# Substitutions in an antibody Fv modelled against a DUF4939 domain

The target was a DUF4939 domain-containing protein from Cyprinoidei.

Target sequence: MARPASFSGEAALCSGFLLQCSLYLEMQPHLFVTDRAKVSFIISLLSGRALQWAEALWTAQSPQIHSLEGFVKHFREVFGQSTTE

Starting heavy (H:) and light (L:) chains, each numbered sequentially: VH: QVQLVQSGAEVKKPGASVKVSCKASGYVSEYDFFSWVRQAPGQGIEWMGWIFLKGGITNYAQKVQGRVTMTTDRSTSTAYMDLRSLRSDDTAVYYCARDGDDDDSSSDKDYYMGVWGQGTTVTVSS VL: DVVMTQSPLSLPVTLGQPASISCRSSQSLQDSSGNNFLNWFQQRPGQSPRRLIYKASNRASGVPDRFSGSGSGTDFTLKISRVEAEDVGFYYCMQALRVPDTFGGGTKVEIK

The two are predicted to dock like this:
């Protein structure tokens, strides 16, 4: 599977980016054993403001970077499209 | 339309501090990024940092690291920039800017500094 | 820090004629997907900056089509196809790929 394309903060691309990351991680479970490794992989694909945001969280040792689930949830809140229910 | 309204001009002596406010009117997501820049008289634009509105996560330029604190008040949709230990070369117009464009539904973070405040003149003189 | 170098520093132009402004970066502004993180801003006399171009070539909402951006990697150009009186002011490029965001030194456009 090809490495996912980078993400810089375009909201329409957020869900597709996260899906591609999820699939890439699932196909290589021996490379991505821990949540830290999985979050690090996603961060390695970020550019622009998305990368600057992730770097600030990492430097601050924010709780959201400690689990994949927490990171992805927070990521969607920041960069995802709003939905009305 | 989102508008950013900044606090009024300030005159300070060296060694003092200044706190500039930037209030957003119109809808602003709590997940918006606000940047601070400054422009010295007759000179270009210098980035000072940005702050994430929710939670106050910051990223500061190294040149002002240690002298600047950026904060937010989410209840009033206001960002603040506090610059301490002022020097004469801090004399500038200070701007806040928000990512995205000027519509109320902006969600794209790669539309850098699409909305700007009117600027706040800070003069530091002996 | 990524150094942004603009040229010329001053650009006198005749109304109705084209104008071209160059911006060069000390590092590539292109990400692995080929996007270029170079922005152009206009600052009219006495006003706040206004975004013209984002990601090298995309016009911001409300920007006239006489403004266009081009370039990739380290070399970028802002063009005004037919300069109008309202185009007088300063123009700045800015990179936003790497912290800190950095601006070019500016180009003053004036009518001769």
């Amino acid at each position: 599977m090809a490495r996912p394309a980078s993400f810089s903060g375009e909201a329409a691309l957020c869900s597709g980016f996260l899906l591609q990351c999820s699939l890439y991680l699932e196909m290589q479970p021996h490379l991505f054993v821990t949540d830290r490794a999985k979050v690090s992989f996603i961060i390695s694909l970020l550019s622009g403001r998305a990368l600057q945001w992730a770097e600030a969280l990492w430097t601050a040792q924010s709780p959201q970077i400690h689990s994949l689930e927490g990171f992805v949830k927070h990521f969607r809140e920041v960069f995802g499209q709003s939905t009305t229910e | 339309q989102v508008q950013l309204v900044q606090s009024g001009a300030e005159v300070k002596k060296p060694g003092a501090s200044v706190k500039v406010s930037c209030k957003a009117s119109g809808y602003v997501s709590e997940y918006d990024f606000f940047s601070w820049v400054r422009q010295a008289p007759g000179q270009g634009i210098e980035w000072m940092g940005w702050i994430f509105l929710k939670g106050g996560i910051t990223n500061y330029a190294q040149k002002v690291q240690g002298r600047v604190t950026m904060t937010t008040d989410r209840s009033t949709s206001t960002a603040y920039m506090d610059l301490r230990s002022l020097r004469s070369d801090d004399t500038a117009v200070y701007y806040c800017a928000r990512d995205g464009d000027d519509d109320d539904s902006s969600s794209d973070k790669d539309y850098y500094m699409g909305v700007w405040g009117q600027g706040t003149t800070v003069t530091v003189s002996s | 820090d990524v150094v942004m170098t603009q040229s010329p520093l001053s650009l006198p132009v005749t109304l109705g004629q084209p104008a071209s402004i160059s911006c060069r970066s000390s590092q590539s502004l292109q990400d692995s997907s080929g996007n270029n993180f170079l922005n152009w801003f206009q600052q009219r006399p006495g006003q706040s900056p206004r975004r013209l171009i984002y990601k090298a070539s995309n016009r911001a909402s409300g920007v006239p089509d006489r403004f266009s951006g081009s370039g990739s990697g380290t070399d970028f150009t802002l063009k005004i196809s037919r300069v109008e009186a309202e185009d007088v002011g300063f123009y700045y490029c800015m990179q936003a790929l790497r912290v800190p965001d950095t601006f070019g030194g500016g180009t003053k456009v004036e009518i001769k």

All structures and effects described here came from a computational model and remain plausible but untested predictions.

## Round 1

H:Thr58 to Ile, H:Asp108 to Gly and L:Asp31 to Arg were applied to the starting design, the first incumbent. H:Thr58 had grazed the target's Ala56 (target residues carry no prefix). H:Asp108, in CDR-H3, had lain against Glu10 and hydrogen-bonded to the Ala11 backbone, while L:Asp31 had bonded to Ser6 and Ser47.

This variant was predicted to bind far worse. It could not be placed reliably on the target, so no new contacts or single cause could be identified.

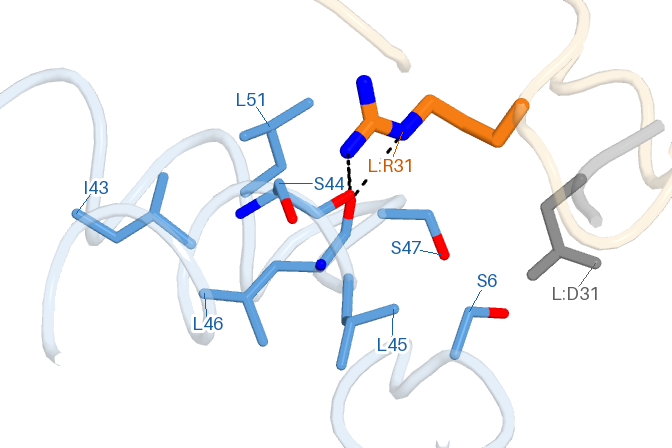
L:Asp31 to Arg near Ser6 and Ser47, with the old side chain gray, the new one orange and target residues blue. Only one of the repeated predictions is pictured each time, with dashes for its possible hydrogen bonds; the discussion ignores those that don't recur across predictions.

## Round 2

L:Leu97 to Phe enlarged a CDR-L3 residue that had only brushed Ser47, Gly48 and Gln52.

Once it was introduced, the predicted interaction weakened. The ring made the same faint contacts. Although H:Asp99 settled against Arg49, H:Phe33 and H:Lys109 lost their packing there, and H:Lys109 lost its backbone bond to Gly9. The extra bulk may have unsettled the heavy chain's fit.

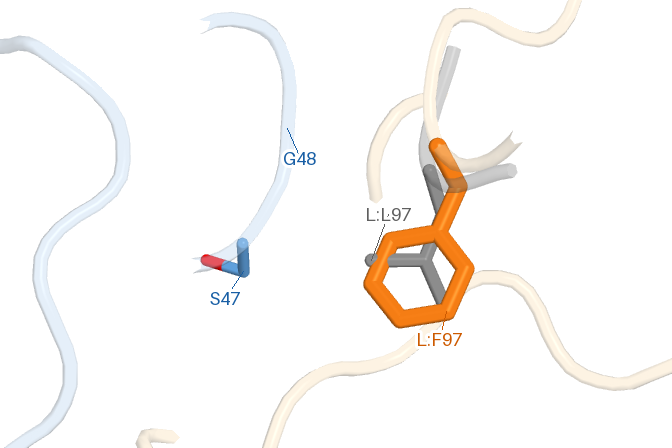
L:Leu97 to Phe beside Ser47 and Gly48.

## Round 3

H:Ile57 to Leu was paired with L:Val99 to Asn. The isoleucine, in CDR-H2, had rested on Ala56 and Leu57, and the valine, in CDR-L3, on Gln52.

The pair was predicted to strengthen binding, and this design became the incumbent. H:Leu57 additionally reached Trp53. L:Asn99 hydrogen-bonded to Glu55 and the Gln52 backbone, although L:Ala96 lost its bond to Gln52. Leucine probably suited the helix's nonpolar patch and the amide its polar neighbors, but their contributions were not separated.

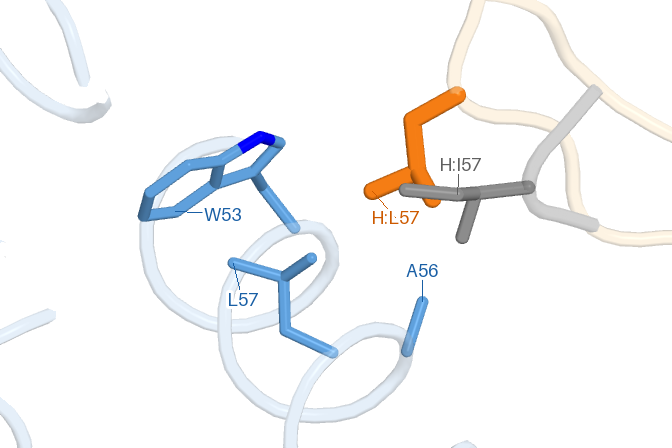
H:Ile57 to Leu with Trp53, Ala56 and Leu57.

## Round 4

H:Asp108 to Ser accompanied L:Asn99 to Pro. The aspartate had contacted Glu10, and the asparagine had bonded to Gln52 and Glu55.

The resulting variant bound worse in the model. H:Ser108 found no lasting contact, L:Pro99 merely leaned on Leu51 and Gln52, and L:Asp31 lost its bonds to Ser6 and Ser47. Proline has neither a backbone NH nor a polar side chain, so the lost bonding at L:99 was a plausible cause.

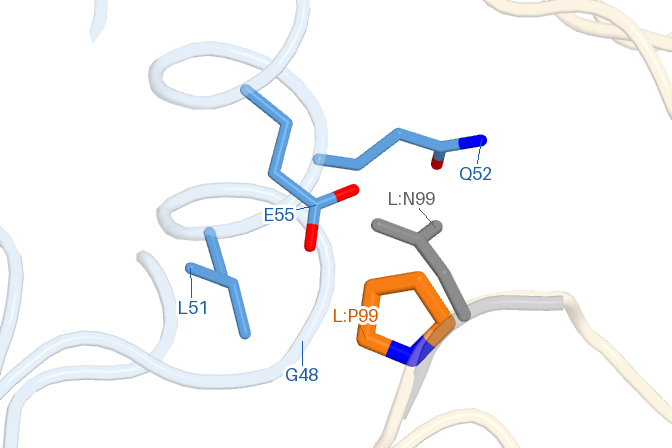
L:Asn99 to Pro near Leu51, Gln52 and Glu55, with the old binder overlaid on the new pose.

## Round 5

H:Tyr31 to Ser and H:Ser35 to Asp altered CDR-H1, where the old residues had lightly touched Val78 and Arg49, respectively.

With both in place, the computed interaction weakened. Yet H:Ser31 bonded to the Glu77 backbone and H:Asp35 formed a salt bridge with Arg49, while H:Phe33 gained contact with Val78 and H:Phe52 lost it with Trp53. These contacts did not readily explain the result. Stripping water from a new carboxylate may have cost more than its salt bridge returned.

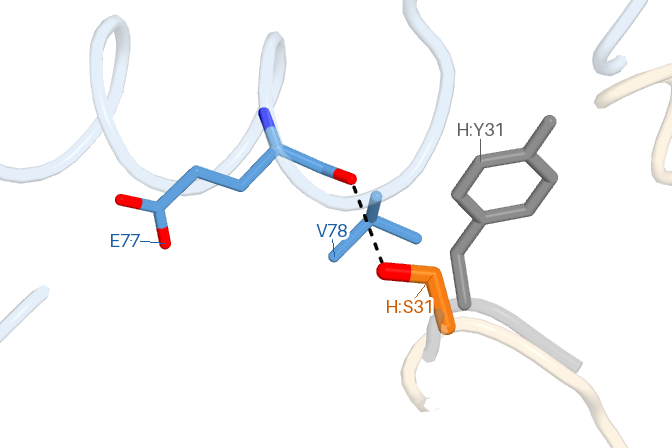
H:Tyr31 to Ser near Glu77 and Val78, with the old binder overlaid on the new pose.

## Round 6

H:Tyr31 to Ser was combined with H:Lys54 to Asn and H:Tyr112 to Thr. H:Tyr31 had skimmed Val78, H:Lys54 had packed against it, and H:Tyr112, in CDR-H3, had lain along Arg49.

These substitutions were predicted to weaken binding greatly, and the incumbent stood. H:Ser31, H:Asn54 and H:Thr112 only grazed Val78, Glu77 and Arg49, respectively. Shortening all three side chains probably left too little surface against the target.

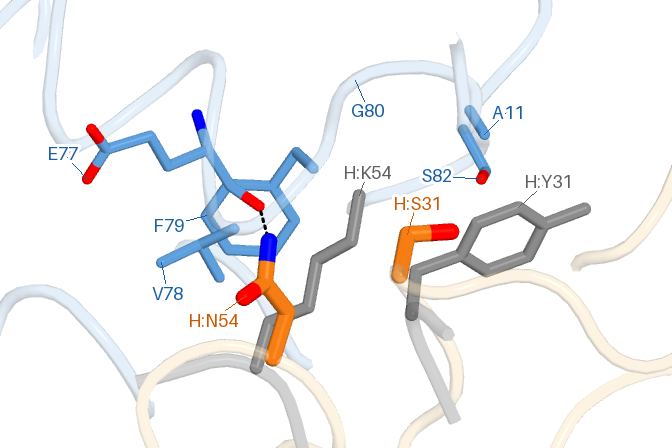
H:Tyr31 to Ser and H:Lys54 to Asn near Glu77, Val78 and Phe79.

## Round 7

H:Ser35 to Phe, H:Tyr112 to Glu and L:Ala96 to Pro all fell around Arg49. The tyrosine had packed against it, the serine had brushed it, and the alanine had brushed it along with Gly48 and Gln52.

The variant was expected to bind far worse. H:Phe35 and H:Glu112 both contacted Arg49, the glutamate without a salt bridge, and the L:Pro96 backbone bonded to Gln52. The contacts offered no clear explanation, although crowding or an unpaired charge could have contributed.

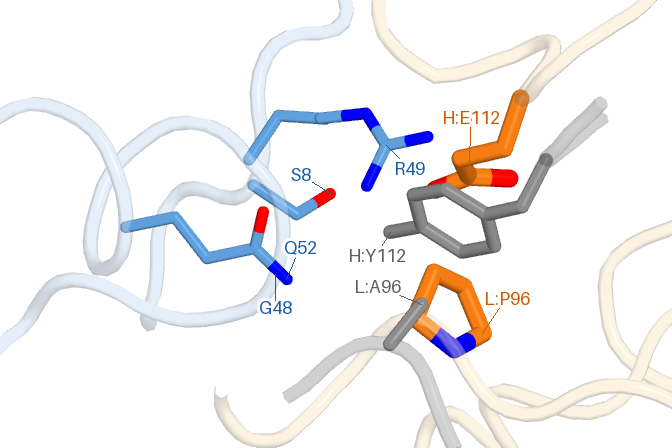
L:Ala96 to Pro and H:Tyr112 to Glu around Gly48, Arg49 and Gln52.

## Round 8

H:Phe33 to Tyr, H:Trp50 to Asn and L:Ala96 to Phe came next. H:Phe33 had rested on Arg49, H:Trp50 in CDR-H2 had covered Gln52, Trp53 and Ala56, and L:Ala96 had skirted Gly48, Arg49 and Gln52.

Once these were introduced, the predicted interaction weakened sharply. H:Tyr33 stayed against Arg49, but H:Asn50 only just reached Arg49 and Gln52, and L:Phe96 only Gly48. Losing the broad indole face was the likeliest cause, though it was not isolated.

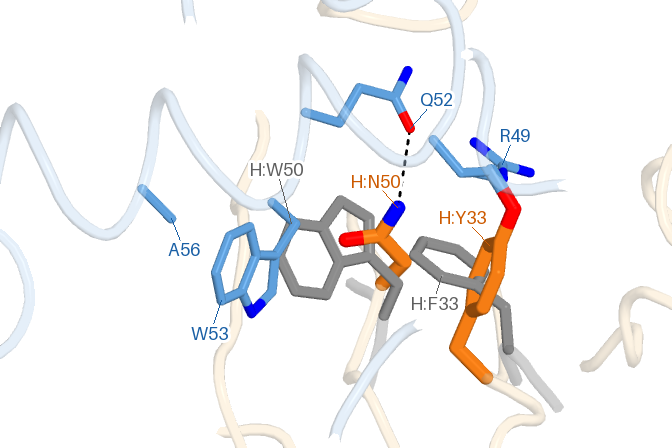
H:Trp50 to Asn and H:Phe33 to Tyr with Arg49, Gln52, Trp53 and Ala56.

## Round 9

L:Leu97 to Phe and L:Asn99 to Pro were tried together. In the incumbent, the leucine had contacted Ser47, and the asparagine had bonded to Gln52 and Glu55.

The combination lowered predicted binding. L:Phe97 kept Ser47 and added a backbone bond with Gly48, but L:Pro99 again offered only packing against Leu51 and Gln52. In CDR-L1, L:Asp31 and L:Ser33 lost bonds to Ser47 and Ser6, respectively. As in round 4, proline coincided with a thinner polar network.

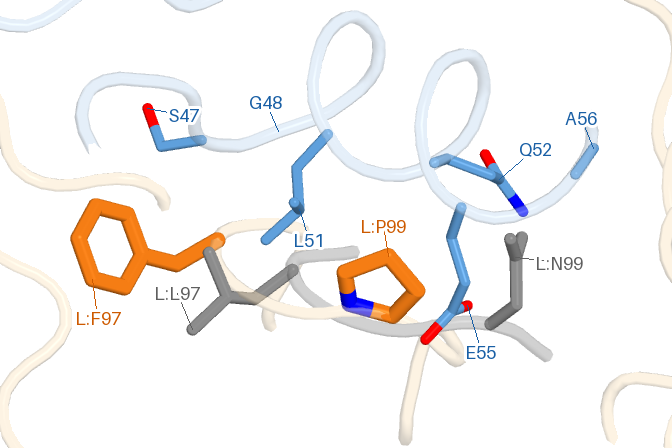
L:Asn99 to Pro and L:Leu97 to Phe near Ser47, Gly48, Gln52 and Glu55.

## Round 10

H:Asp108 to Asn, L:Arg98 to Ala and L:Asp101 to Thr each removed a charge. H:Asp108 had touched Glu10. In CDR-L3, L:Arg98 had formed a salt bridge with Glu55 and L:Asp101 with Arg49, and both had bonded to Gln52.

This variant bound far worse in the model. The bonds to Gln52 survived, but both salt bridges vanished, H:Asn108 made no stable contact, and H:Trp50 lost its packing against Gln52. Neutral residues apparently could not replace the complementary charges.

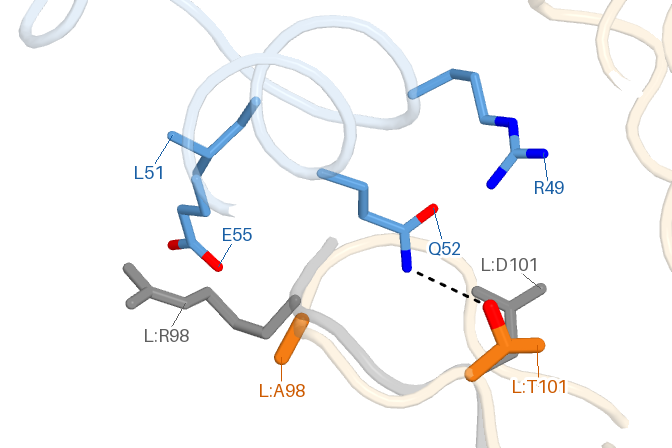
L:Asp101 to Thr and L:Arg98 to Ala with Arg49, Gln52 and Glu55.

## Round 11

H:Phe52 to Gln and H:Leu57 to Gly changed CDR-H2. The phenylalanine had contacted Trp53, Val78 and Phe79, and the leucine Trp53, Ala56 and Leu57.

After these substitutions, the modelled interaction weakened. H:Gln52 scarcely reached Trp53 and Val78, and H:Gly57 had no persistent contact. A polar amide and an absent side chain probably left this hydrophobic surface poorly covered.

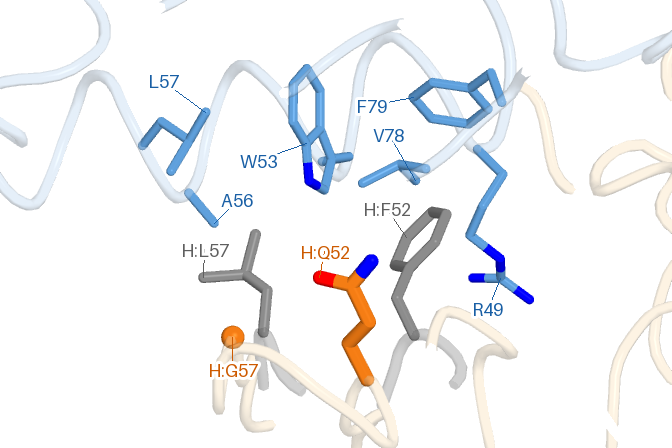
H:Phe52 to Gln and H:Leu57 to Gly facing Trp53, Ala56, Leu57, Val78 and Phe79.

## Round 12

H:Phe33 to Tyr and H:Phe52 to Leu were joined by L:Asn99 to Val. H:Phe33 had lain against Arg49, and H:Phe52 against Trp53, Val78 and Phe79. L:Asn99 had bonded to Gln52 and Glu55.

The set was predicted to weaken binding. H:Tyr33 gained a bond to the Arg49 backbone, and H:Ser35 also bonded to Arg49. However, H:Leu52 only brushed Trp53 and Val78, H:Trp50 left Ala56, and L:Val99 retained only packing against Gln52. These losses seemingly outweighed the gains.

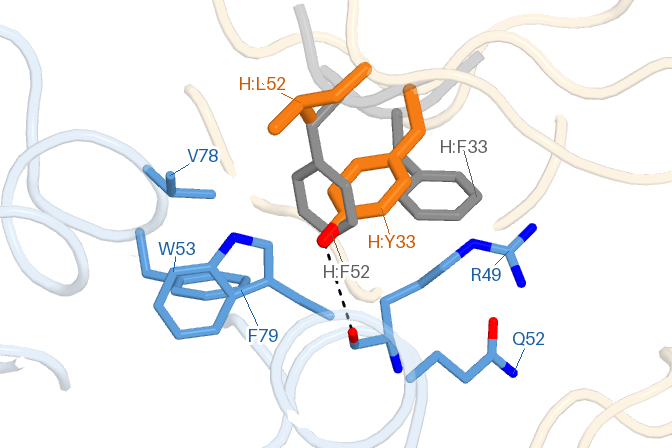
H:Phe33 to Tyr and H:Phe52 to Leu near Arg49, Trp53, Val78 and Phe79.

## Round 13

H:Asp108 to Ser, L:Phe37 to His and L:Leu97 to Phe were combined. The aspartate had touched Glu10, the CDR-L1 phenylalanine Ser8, Ser47 and Gly48, and the leucine Ser47.

This variant was predicted to bind better and replaced the incumbent. H:Ser108 lay against Glu10 and bonded to the Ala11 backbone. L:His37 only grazed Ser8, while L:Phe97 contacted Ser47 and formed a backbone bond with Gly48. Elsewhere, H:Phe33 gained Val78 and Phe79 and H:Ser35 bonded to Arg49, although H:Trp50 left Ala56, H:Phe52 left Trp53 and L:Asp31 lost its bond to Ser6.

Serine may have eased repulsion from Glu10, and the smaller histidine may have made room for L:Phe97. H:Ser108 and L:Phe97 had each appeared in designs with weaker predicted binding, so context evidently mattered, and no single substitution could be credited.

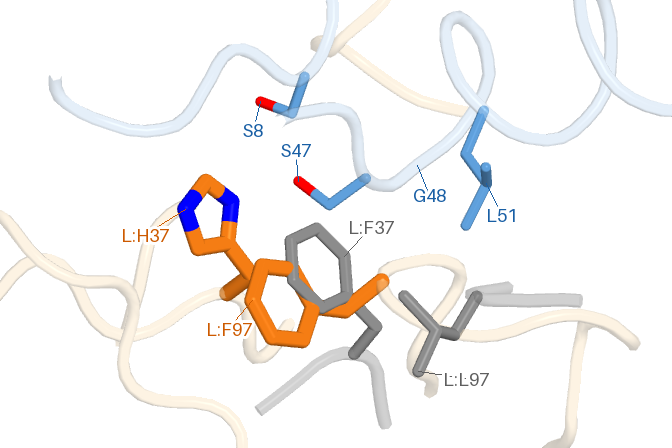
L:Leu97 to Phe and L:Phe37 to His near Ser8, Ser47 and Gly48.

## Round 14

H:Phe52 to Ile replaced a ring that, in the new incumbent, had packed only against Val78.

Once it was introduced, the predicted interaction strengthened, and the substitution was carried forward. H:Ile52 touched Trp53 and Val78 only lightly, but H:Leu57 regained Trp53 and H:Tyr27 bonded to Ser82. The benefit was probably indirect, with a compact side chain letting its neighbors settle. Glutamine and leucine had been tried here only alongside other substitutions, when the ring had wider contacts to lose.

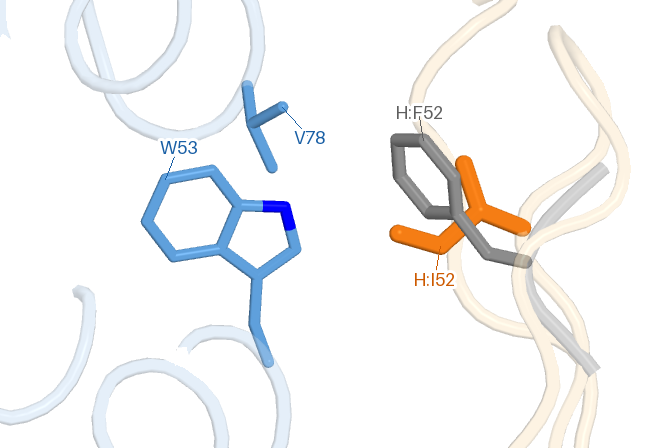
H:Phe52 to Ile beside Trp53 and Val78.

## Round 15

L:Asp101 to Leu exchanged a carboxylate for a nonpolar group of similar shape. The aspartate had formed a salt bridge with Arg49 and a hydrogen bond with Gln52.

This substitution was predicted to weaken binding. L:Leu101 merely skimmed Gln52, and H:Ser35 and H:Trp50 also lost interactions with Arg49. Gains elsewhere, including a bond from H:Tyr112 to the Arg49 backbone, did not compensate. Made alone, this change supported the inference from round 10 that Arg49 needed an acidic partner here.

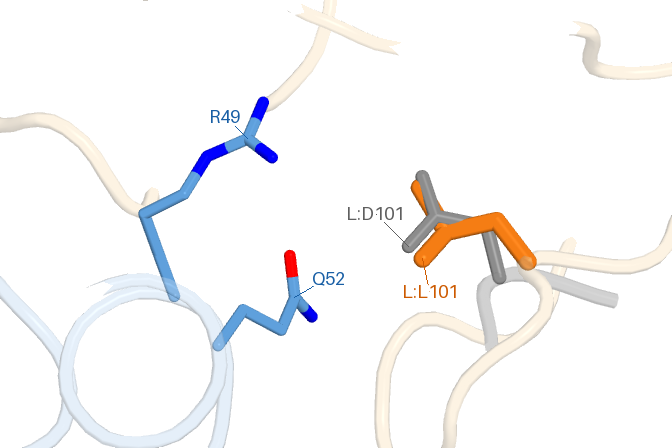
L:Asp101 to Leu with Arg49 and Gln52.

## Round 16

H:Leu57 to Gly was paired with L:Asn99 to Val. The leucine had covered Trp53, Ala56 and Leu57, and the asparagine had rested on Gln52 and bonded to Glu55.

The variant bound far worse in the model. H:Gly57 made no lasting contact, and L:Val99 kept Gln52 but could not bond to Glu55. Giving up nonpolar and polar contacts on the same helix probably compounded the loss.

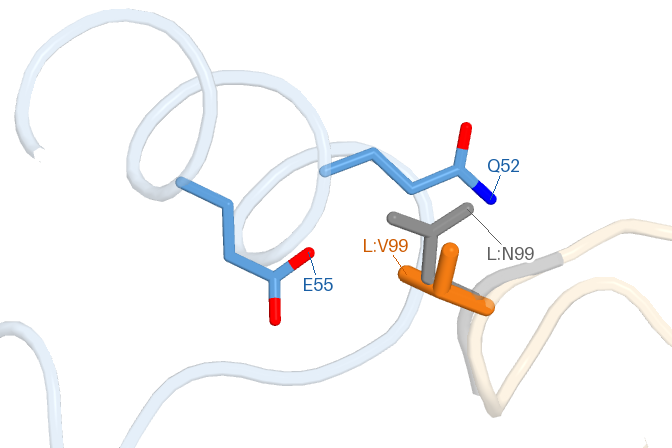
L:Asn99 to Val beside Gln52 and Glu55.

## Round 17

H:Phe33 to Gly, H:Tyr112 to Trp and L:Ser32 to Asn were made together. H:Phe33 had nestled among Arg49, Trp53, Val78 and Phe79, H:Tyr112 had flanked Arg49, and L:Ser32 had bonded to Ser6.

With these introduced, the predicted interaction weakened greatly, and the model found no dependable arrangement of the complex. Removing the central H:Phe33 ring was a reasonable suspect, but the other substitutions could not be excluded.

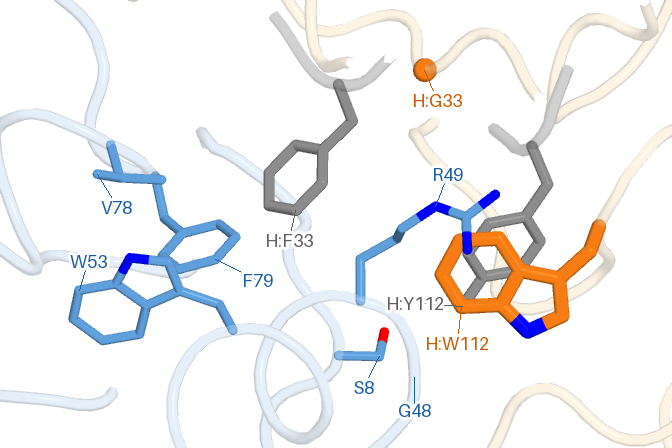
H:Tyr112 to Trp and H:Phe33 to Gly near Arg49, Trp53, Val78 and Phe79.

## Round 18

H:Tyr111 to Asp and H:Tyr112 to His altered adjacent CDR-H3 residues. The first had brushed Glu10, and the second had packed against Arg49.

The pair left predicted binding about the same, and the incumbent was retained. H:Asp111 made no steady contact, while H:His112 still lay against Arg49. H:Tyr111 had probably contributed little, and a smaller flat ring seemed sufficient at H:112.

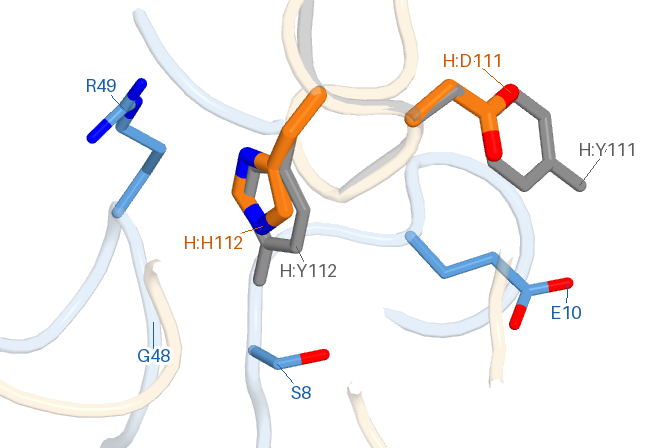
H:Tyr112 to His and H:Tyr111 to Asp near Glu10 and Arg49.

## The final design

The best design came from round 14 and was predicted to bind far better than the start, with a confidently modelled interface. It carried H:Ile52, H:Leu57, H:Ser108, L:His37, L:Phe97 and L:Asn99.

Final sequences: VH: QVQLVQSGAEVKKPGASVKVSCKASGYVSEYDFFSWVRQAPGQGIEWMGWIILKGGLTNYAQKVQGRVTMTTDRSTSTAYMDLRSLRSDDTAVYYCARDGDDDDSSSSKDYYMGVWGQGTTVTVSS VL: DVVMTQSPLSLPVTLGQPASISCRSSQSLQDSSGNNHLNWFQQRPGQSPRRLIYKASNRASGVPDRFSGSGSGTDFTLKISRVEAEDVGFYYCMQAFRNPDTFGGGTKVEIK

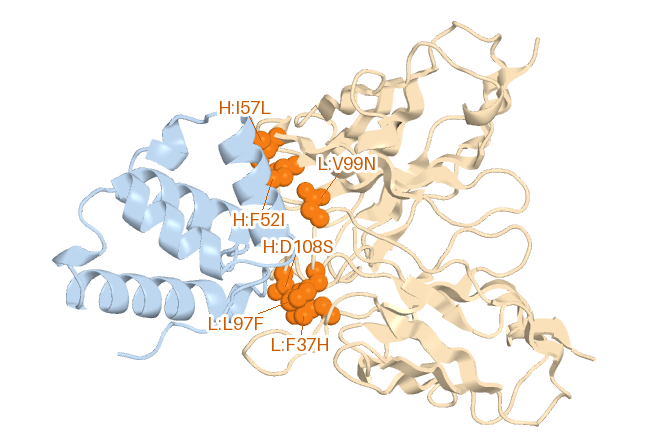
The final complex, with the target pale blue, the binder pale orange and side chains that differ from the start as orange spheres.

## What the predictions favored

The interface centered on Arg49 and Gln52. The predictions favored an acid at L:101, a small hydroxyl at H:35 and flat rings at H:33, H:50 and H:112. H:Asp99, never varied, also paired with Arg49.

The hydrophobic surface of Trp53, Ala56, Leu57, Val78 and Phe79 was best served by H:Phe33, H:Trp50, leucine at H:57 and the compact H:Ile52. Glu55 favored a hydrogen-bond donor such as L:Asn99. Along the loop leading to Glu10, H:Lys109, H:Asp110 and L:Lys55 supplied untested polar contacts, while H:Ser108, L:His37 and L:Phe97 were favored as a set.

The predictions argued against neutralizing L:101, placing proline or valine at L:99, stripping H:33, H:50 or H:57 of their large side chains, and adding charge or bulk at H:35. Only the first of these was tested in isolation.